Side-chain swaps in a minibinder against bis(5'-nucleosyl)-tetraphosphatase

The target is bis(5'-nucleosyl)-tetraphosphatase (symmetrical) from Bacillota.

Target sequence: MIDNYKNKLKSTLSEKRYKHSLGVCDEAVKLAEKYGADTEKAYTAGILHDCAKGYDTDEQIKLCQKYGVVLDDITLACKPVIHAPLGAKIAKAEYGVNDKDVLDAIMCHTVAKENMSLLDKIIYIADMIEPMRDFDGVEELRKAAYENIDRAFILGLKQSIVFNAQKNKIIHPNTLSAWNYMLMNGK

Starting binder sequence: SDELERNFSPQQRARFESLKQDLADAAAAGGAGAENTPKGRVYADALRKLQNFLADRRQDEIDIRYLQ

Backbone model:
């Protein structure tokens, strides 16, 4: 059963994307151990978080129609983030994942949302710090991840907002909602 | 046809070959250069899909390193 995820993923994800998914899985399990989250859920959400990335954008849009994923105007303008809500549907339909906590973590791993669970934060941060990542600020984020997950999450949201603004890319409303939620409710 | 193709999964390879075949079929039907006709639109759509597939593959390798 556990190896079925890896075998199916290897047939669908590029070699580099598969290695990224293994790296996220390993990071997510370590963070779950540190912060007392369910390590089996962290494993599953981590290894499957990018399962939609085997499909190109045209295929992902078509699959969103098939699985009832609503694509609003802002999301269609930010097509790279489609794979997260679609990935939750694919994990359920094609990988047999029925755990709501796992599916929610997959669904929000790109743009976040307000009031994210511990597992949601773990997957979001694991995705940003796994060993293949090589961006300015990643080492600070890796250090924060193993000190305080909420501080790491705030730093990760800031990194995403600043990166997108600097590149003149759209900043998804859910990312801003997550940022504001953390500042209003946690510090 | 380079390092990018070496990283395709079996599913992505099958998709790539199918998209190339669709474009070849549309060209054989006379769609190439037939802009603003039904055959020309089939050809243009086949070309767009193949170009998008390759663009997605190139962007994905960048995104793996840089937060995408």
């Amino acid at each position: 059963m556990i190896d079925n995820y890896k075998n199916k993923l290897k047939s669908t994800l590029s070699e580099k994307r598969y290695k990224h998914s293994l790296g996220v899985c390993d990071e997510a399990v370590k963070l779950a151990e540190k912060y007392g989250a369910d390590t089996e859920k962290a494993y599953t959400a981590g290894i499957l978080h990018d399962c939609a990335k085997g499909y190109d954008t045209d295929e992902q849009i078509k699959l969103c129609q098939k699985y009832g994923v609503v694509l609003d105007d802002i999301t269609l303008a930010c097509k790279p983030v489609i794979h997260a809500p679609l990935g939750a549907k694919i994990a359920k339909a094609e990988y047999g994942v029925n755990d709501k906590d796992v599916l929610d973590a997959i669904m929000c791993h790109t743009v976040a949302k307000e009031n994210m669970s511990l597992l949601d934060k773990i997957i979001y941060i694991a995705d940003m710090i796994e060993p293949m990542r090589d961006f300015d600020g990643v080492e600070e984020l890796r250090k924060a991840a193993y000190e305080n997950i909420d501080r790491a999450f705030i730093l990760g949201l800031k990194q995403s907002i600043v990166f997108n603004a600097q590149k003149n890319k759209i900043i998804h409303p859910n990312t801003l909602s997550a940022w504001n939620y953390m500042l209003m409710n946690g510090k | 046809s380079d390092e990018l193709e070496r990283n395709f999964s079996p599913q992505q390879r099958a998709r790539f070959e199918s998209l190339k075949q669709d474009l070849a079929d549309a060209a054989a039907a006379g769609g190439a250069g037939a802009e603003n006709t039904p055959k020309g639109r089939v050809y243009a759509d086949a070309l767009r899909k193949l170009q998008n597939f390759l663009a997605d593959r190139r962007q994905d390798e960048i995104d793996i390193r840089y937060l995408q």

All structures and binding effects described here are computed, and only experiments could confirm them.

The first variant swaps Q to E at position 11 and D to Q at position 60 of the binder. Q11 contacts target S11, T12, G54 and Y55, while D60 forms salt bridges with target R17 and K53. Predicted affinity is much lower than for the parent, the best design so far. E11 loses G54 and Y55, and neutral Q60 still reaches its partners but cannot pair with their charges. Either loss could contribute.

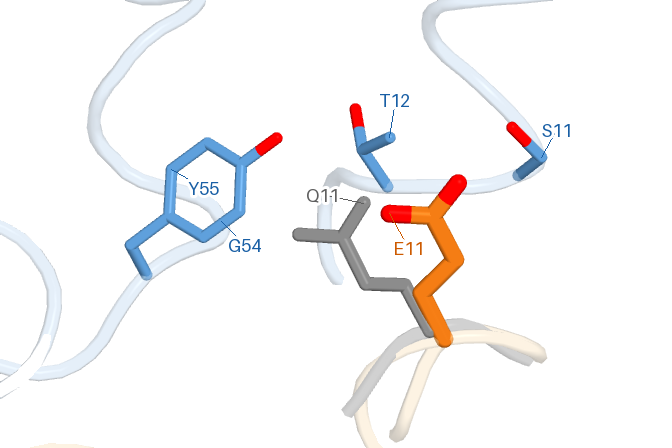
Q to E at position 11 near target S11, T12, G54 and Y55, with the old side chain gray, the new one orange and target residues blue. Only one of the repeated predictions is pictured each time, with dashes for its possible hydrogen bonds; the text counts only contacts that most of the models share.

The next variant swaps P to A at position 10 and F to L at position 53. P10, in the binder's second helix, rests on target S11, and F53, in the third, lies against target D56. Computed binding goes down sharply. No reliable bound structure emerges, so contacts cannot explain the drop.

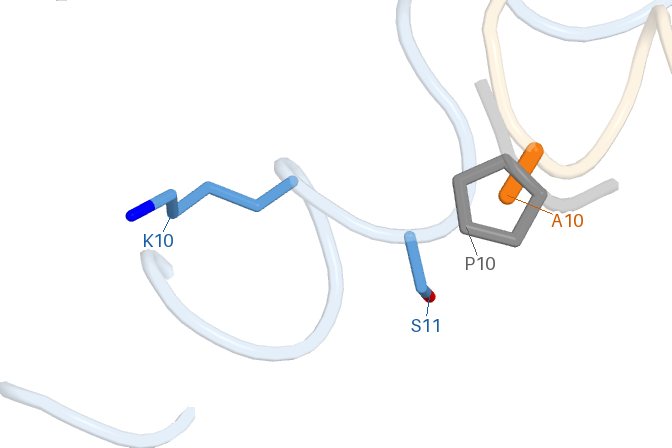
P to A at position 10, overlaid on the parent's pose beside target K10 and S11.

S to V at position 9 is paired with R to Q at position 15. The binder's loop residue S9 hydrogen bonds to the backbone of target T12, and R15 pairs with target D56 and E59. This variant comes out far behind in the prediction, with its placement uncertain. The missing hydroxyl and positive charge are both plausible causes.

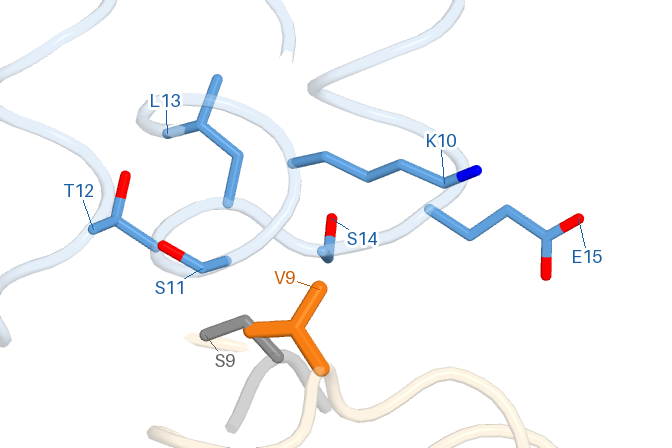
S to V at position 9, with target residues K10 through E15.

Another variant swaps S to L at position 9 and D to W at position 63. S9 sits against target T12 and L13, and the D63 backbone bonds to target R133. The pair is predicted to be strongly deleterious, and the binder cannot be placed reliably. Larger, nonpolar side chains may fit these polar surroundings poorly.

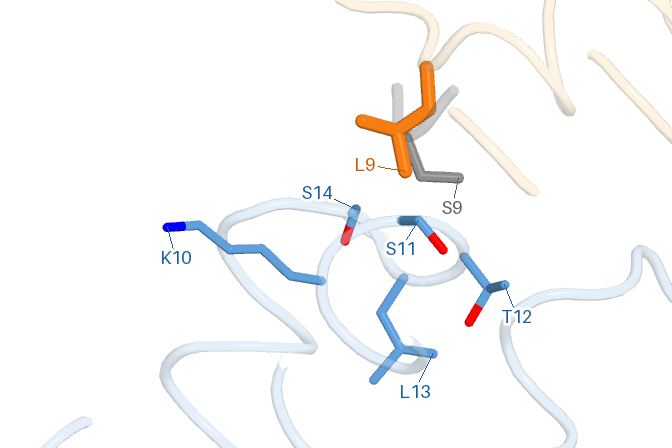
S to L at position 9, with target residues K10 through S14.

F to L at position 53 returns with I to L at position 64. F53 touches target D56, and I64 nestles against target K16, R17 and M132. Predicted affinity is lower. L53 keeps its contact, but L64 trades M132 for H20. Binder R65 also loses its salt bridge to target D134, and binder L67 leaves target M128, suggesting a poorer fit at the helix end.

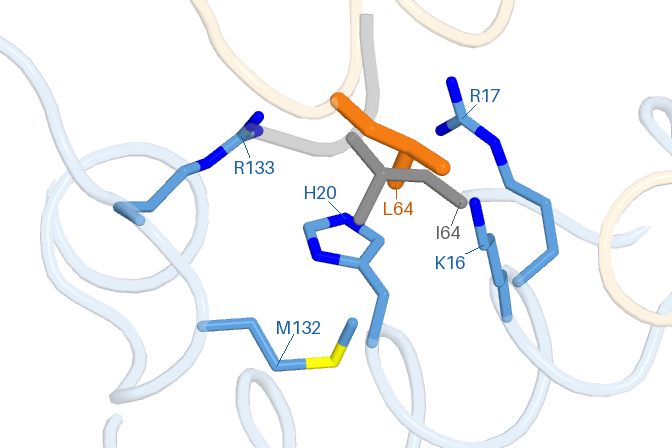
I to L at position 64, with target K16, R17, H20, M132 and R133.

The next swaps are F to R at position 53 and D to S at position 56. Both original residues touch target D56, and binder D56 also hydrogen bonds to target T57. Computed binding falls steeply, and no dependable complex is found. Removing a clash of like charges might seem helpful, but the T57 bonds or the aromatic ring may matter more.

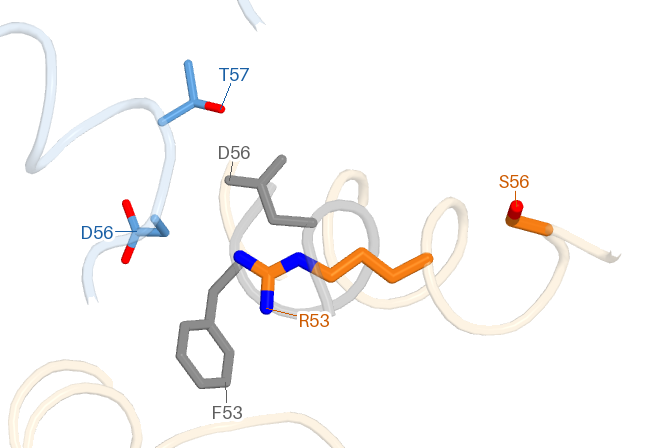
D to S at position 56 and F to R at position 53, overlaid on the parent's pose with target D56 and T57.

One variant combines S to K at position 9, P to V at position 10 and R to K at position 15. The original residues contact target T12 and L13, S11, and D56 and E59, respectively. Predicted affinity is much lower, with no trustworthy binding geometry. Keeping a positive charge at position 15 is not enough in this combination.

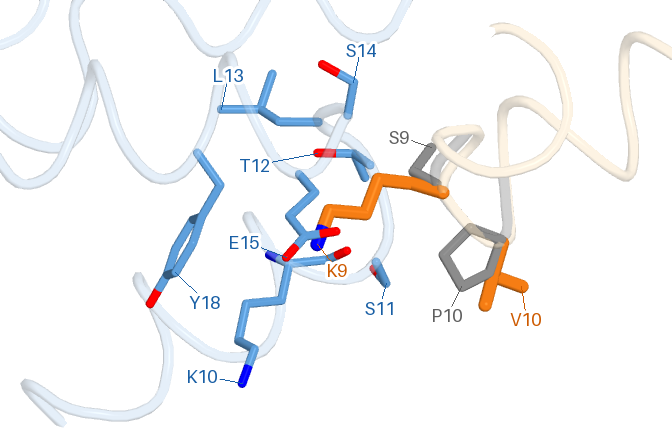
S to K at position 9 and P to V at position 10, overlaid on the parent's pose with target K10 through E15 and Y18.

S to Q at position 9 is next joined by R to H at position 48 and I to D at position 64. S9 bonds to target T12, R48 pairs with target D58, and I64 lies on target K16, R17 and M132. The variant falls far behind in the prediction, and its position is unresolved. Three separate contact sites change, so no single cause can be assigned.

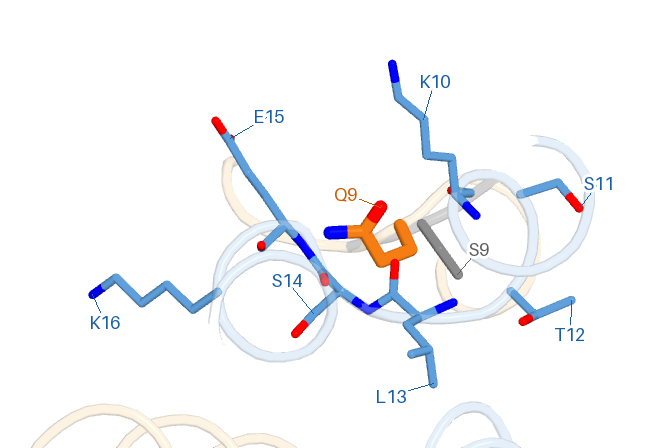
S to Q at position 9, overlaid on the parent's pose with target K10 through K16.

I to D at position 64 is then tested with R to Y at position 65. I64 covers target K16, R17 and M132, and R65 forms a salt bridge and a backbone bond with target D134. The pair is predicted to be roughly neutral, and the parent is kept. The binder shifts, leaving D64 only grazing target F163, while Y65 settles against target M128, R133 and F135 and hydrogen bonds to Q159. These aromatic contacts may offset the lost packing and salt bridges.

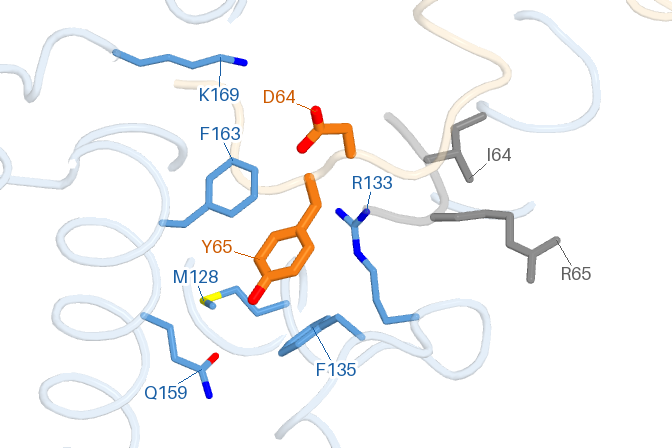
R to Y at position 65 and I to D at position 64, with the old binder overlaid on the new pose near target M128, R133, F135, Q159, F163 and K169.

The following variant swaps S to I at position 9, Q to L at position 11 and F to N at position 53. S9 and Q11 hydrogen bond to the target backbone, and F53 rests on target D56. Computed binding goes down markedly, without a credible docked arrangement. Isoleucine and leucine cannot make side-chain hydrogen bonds, which may be part of the cause.

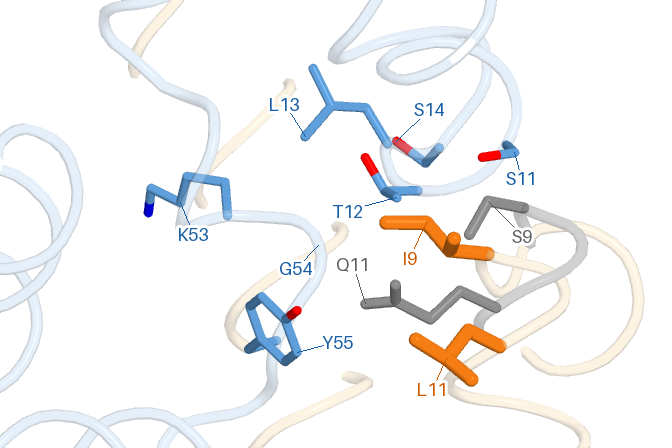
S to I at position 9 and Q to L at position 11, overlaid on the parent's pose with target S11 through S14 and K53 through Y55.

I to V at position 64 is combined with L to F at position 67. I64 contacts target K16, R17 and M132, and L67, just past the binder's third helix, contacts target M128 and F135. These swaps are predicted to be strongly deleterious, and the binding mode is uncertain. Both sites stay hydrophobic, so size or shape may matter.

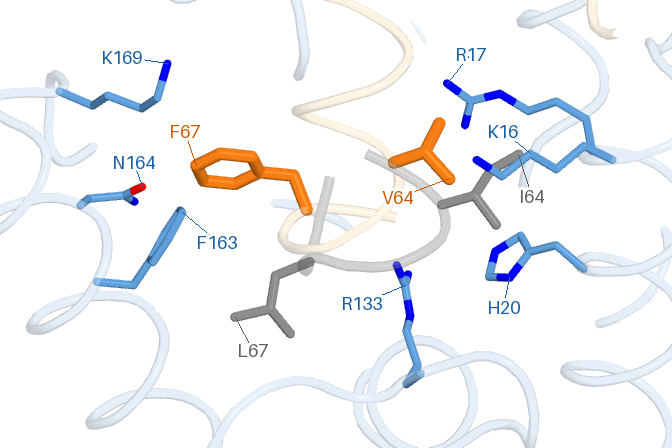
I to V at position 64 and L to F at position 67, with target K16, R17, H20, R133, F163, N164 and K169.

The next variant swaps D to E at position 63 and Y to T at position 66. D63 meets target R133 through its backbone, and Y66 leans on target D134. Predicted affinity is higher, and this design becomes the parent. E63 adds a salt bridge to target K53, and the T66 backbone bonds to target R133, although binder L67 loses target M128. Glutamate's longer reach is a likely contributor, but the swaps are not tested separately.

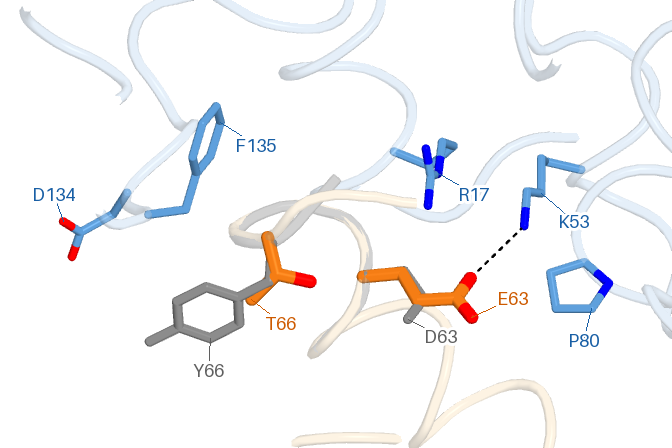
D to E at position 63 and Y to T at position 66, with target R17, K53, P80, D134 and F135.

N to D at position 52 accompanies E to A at position 61. N52 hydrogen bonds to target D58, and E61 forms a salt bridge with target K16. The variant comes out behind in the prediction. D52 puts a negative charge beside D58, and A61 hardly reaches K16, so both swaps probably worsen the charge match.

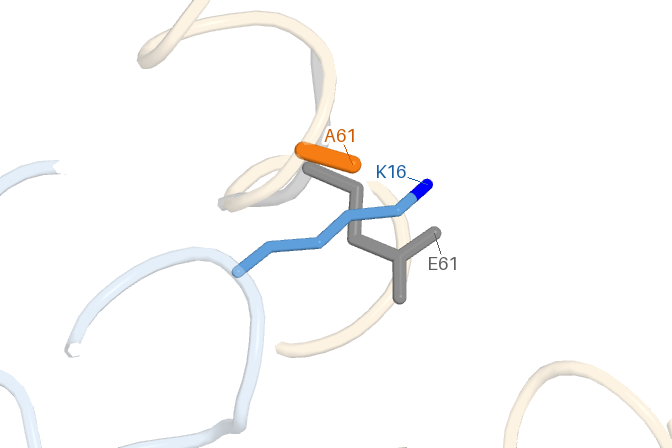
E to A at position 61, with target K16.

Q to H at position 11 is paired with R to Q at position 57. Q11 contacts target S11, T12 and Y55, whereas R57 only brushes target S14, K53 and Y55. Computed binding goes up, and both swaps are carried forward. H11 keeps those contacts and adds a hydrogen bond to target E59, while Q57 remains peripheral. Binder E63 trades target K53 for R17 and R133. The added polar contacts may account for the gain.

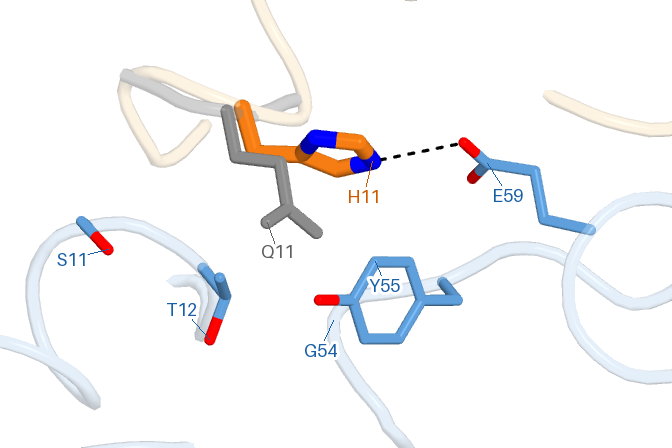
Q to H at position 11, with target S11, T12, G54, Y55 and E59.

Another variant swaps D to E at position 45, A to S at position 55 and T to Y at position 66. D45 and A55 have no consistent target partner, and T66 now only skims target D134 and F135. The set is predicted to be beneficial and becomes the parent. The restored Y66 lies against target D134, which also regains its salt bridge with binder R65. This may explain the gain, though E45 and S55, still without steady contacts, could act indirectly.

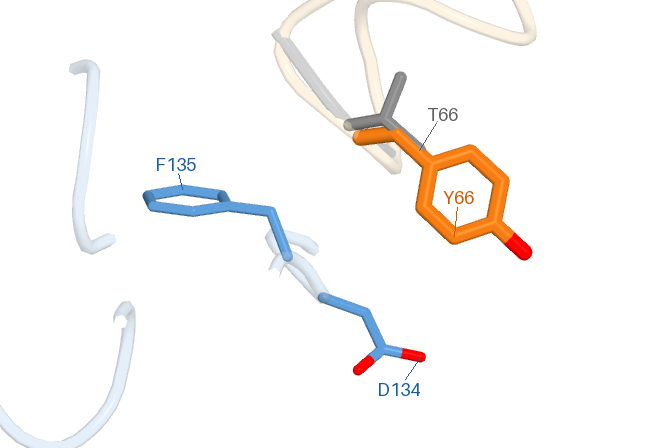
T to Y at position 66, with target D134 and F135.

R to L at position 48 is tested with R to W at position 65. These arginines form salt bridges with target D58 and D134, respectively. Predicted affinity is lower, so the parent stands. L48 has no steady contact, while W65 keeps the backbone bond and rests on target M132 and D134. That packing apparently does not repay the lost charge pairs.

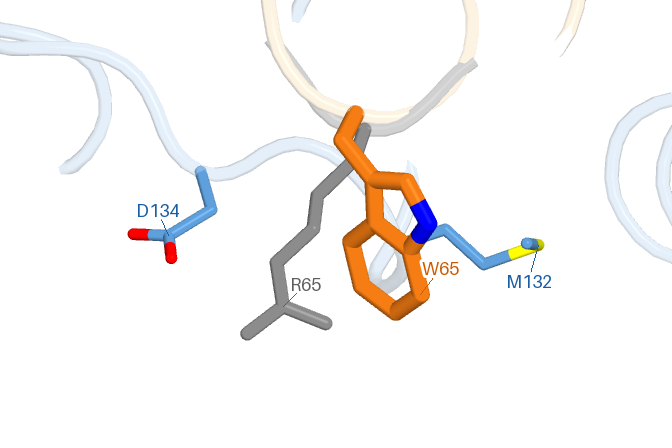
R to W at position 65, with target M132 and D134.

The best design carries H11, E45, S55, Q57 and E63, with Y66 restored. Its interface is modelled with confidence, and its predicted affinity is much higher than that of the starting binder.

Final binder sequence: SDELERNFSPHQRARFESLKQDLADAAAAGGAGAENTPKGRVYAEALRKLQNFLSDQRQDEIEIRYLQ

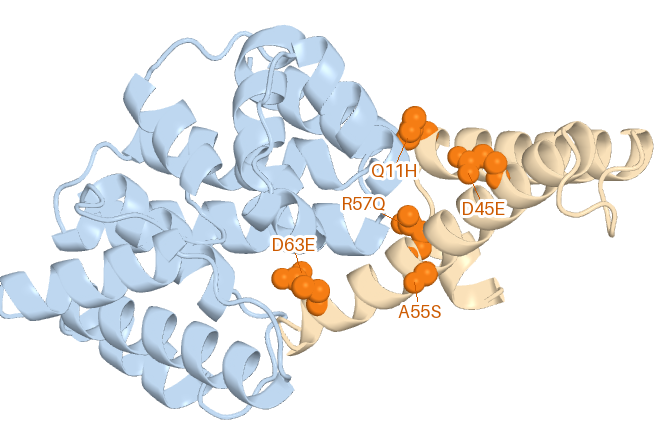
The final complex, with the target pale blue, the binder pale orange and side chains that differ from the start as orange spheres.

Because the swaps come in groups, preferences at single positions remain inferences. Overall, the predictions favor matched charges: binder D60, E61 and E63 facing target K16, R17, K53 and R133, and binder R15, R48 and R65 facing target D56, E59, D58 and D134. They also favor a small polar S9 followed by P10, a hydrogen-bonding H11, and binder D56 beside target T57. Packing is best served by F53, I64, Y66 and L67, although Y65 with D64 offers a shifted alternative of similar predicted affinity. The predictions argue against larger residues at position 9, an acid facing target D58, removing established salt bridges without replacement contacts, and assuming that similar hydrophobic side chains are interchangeable.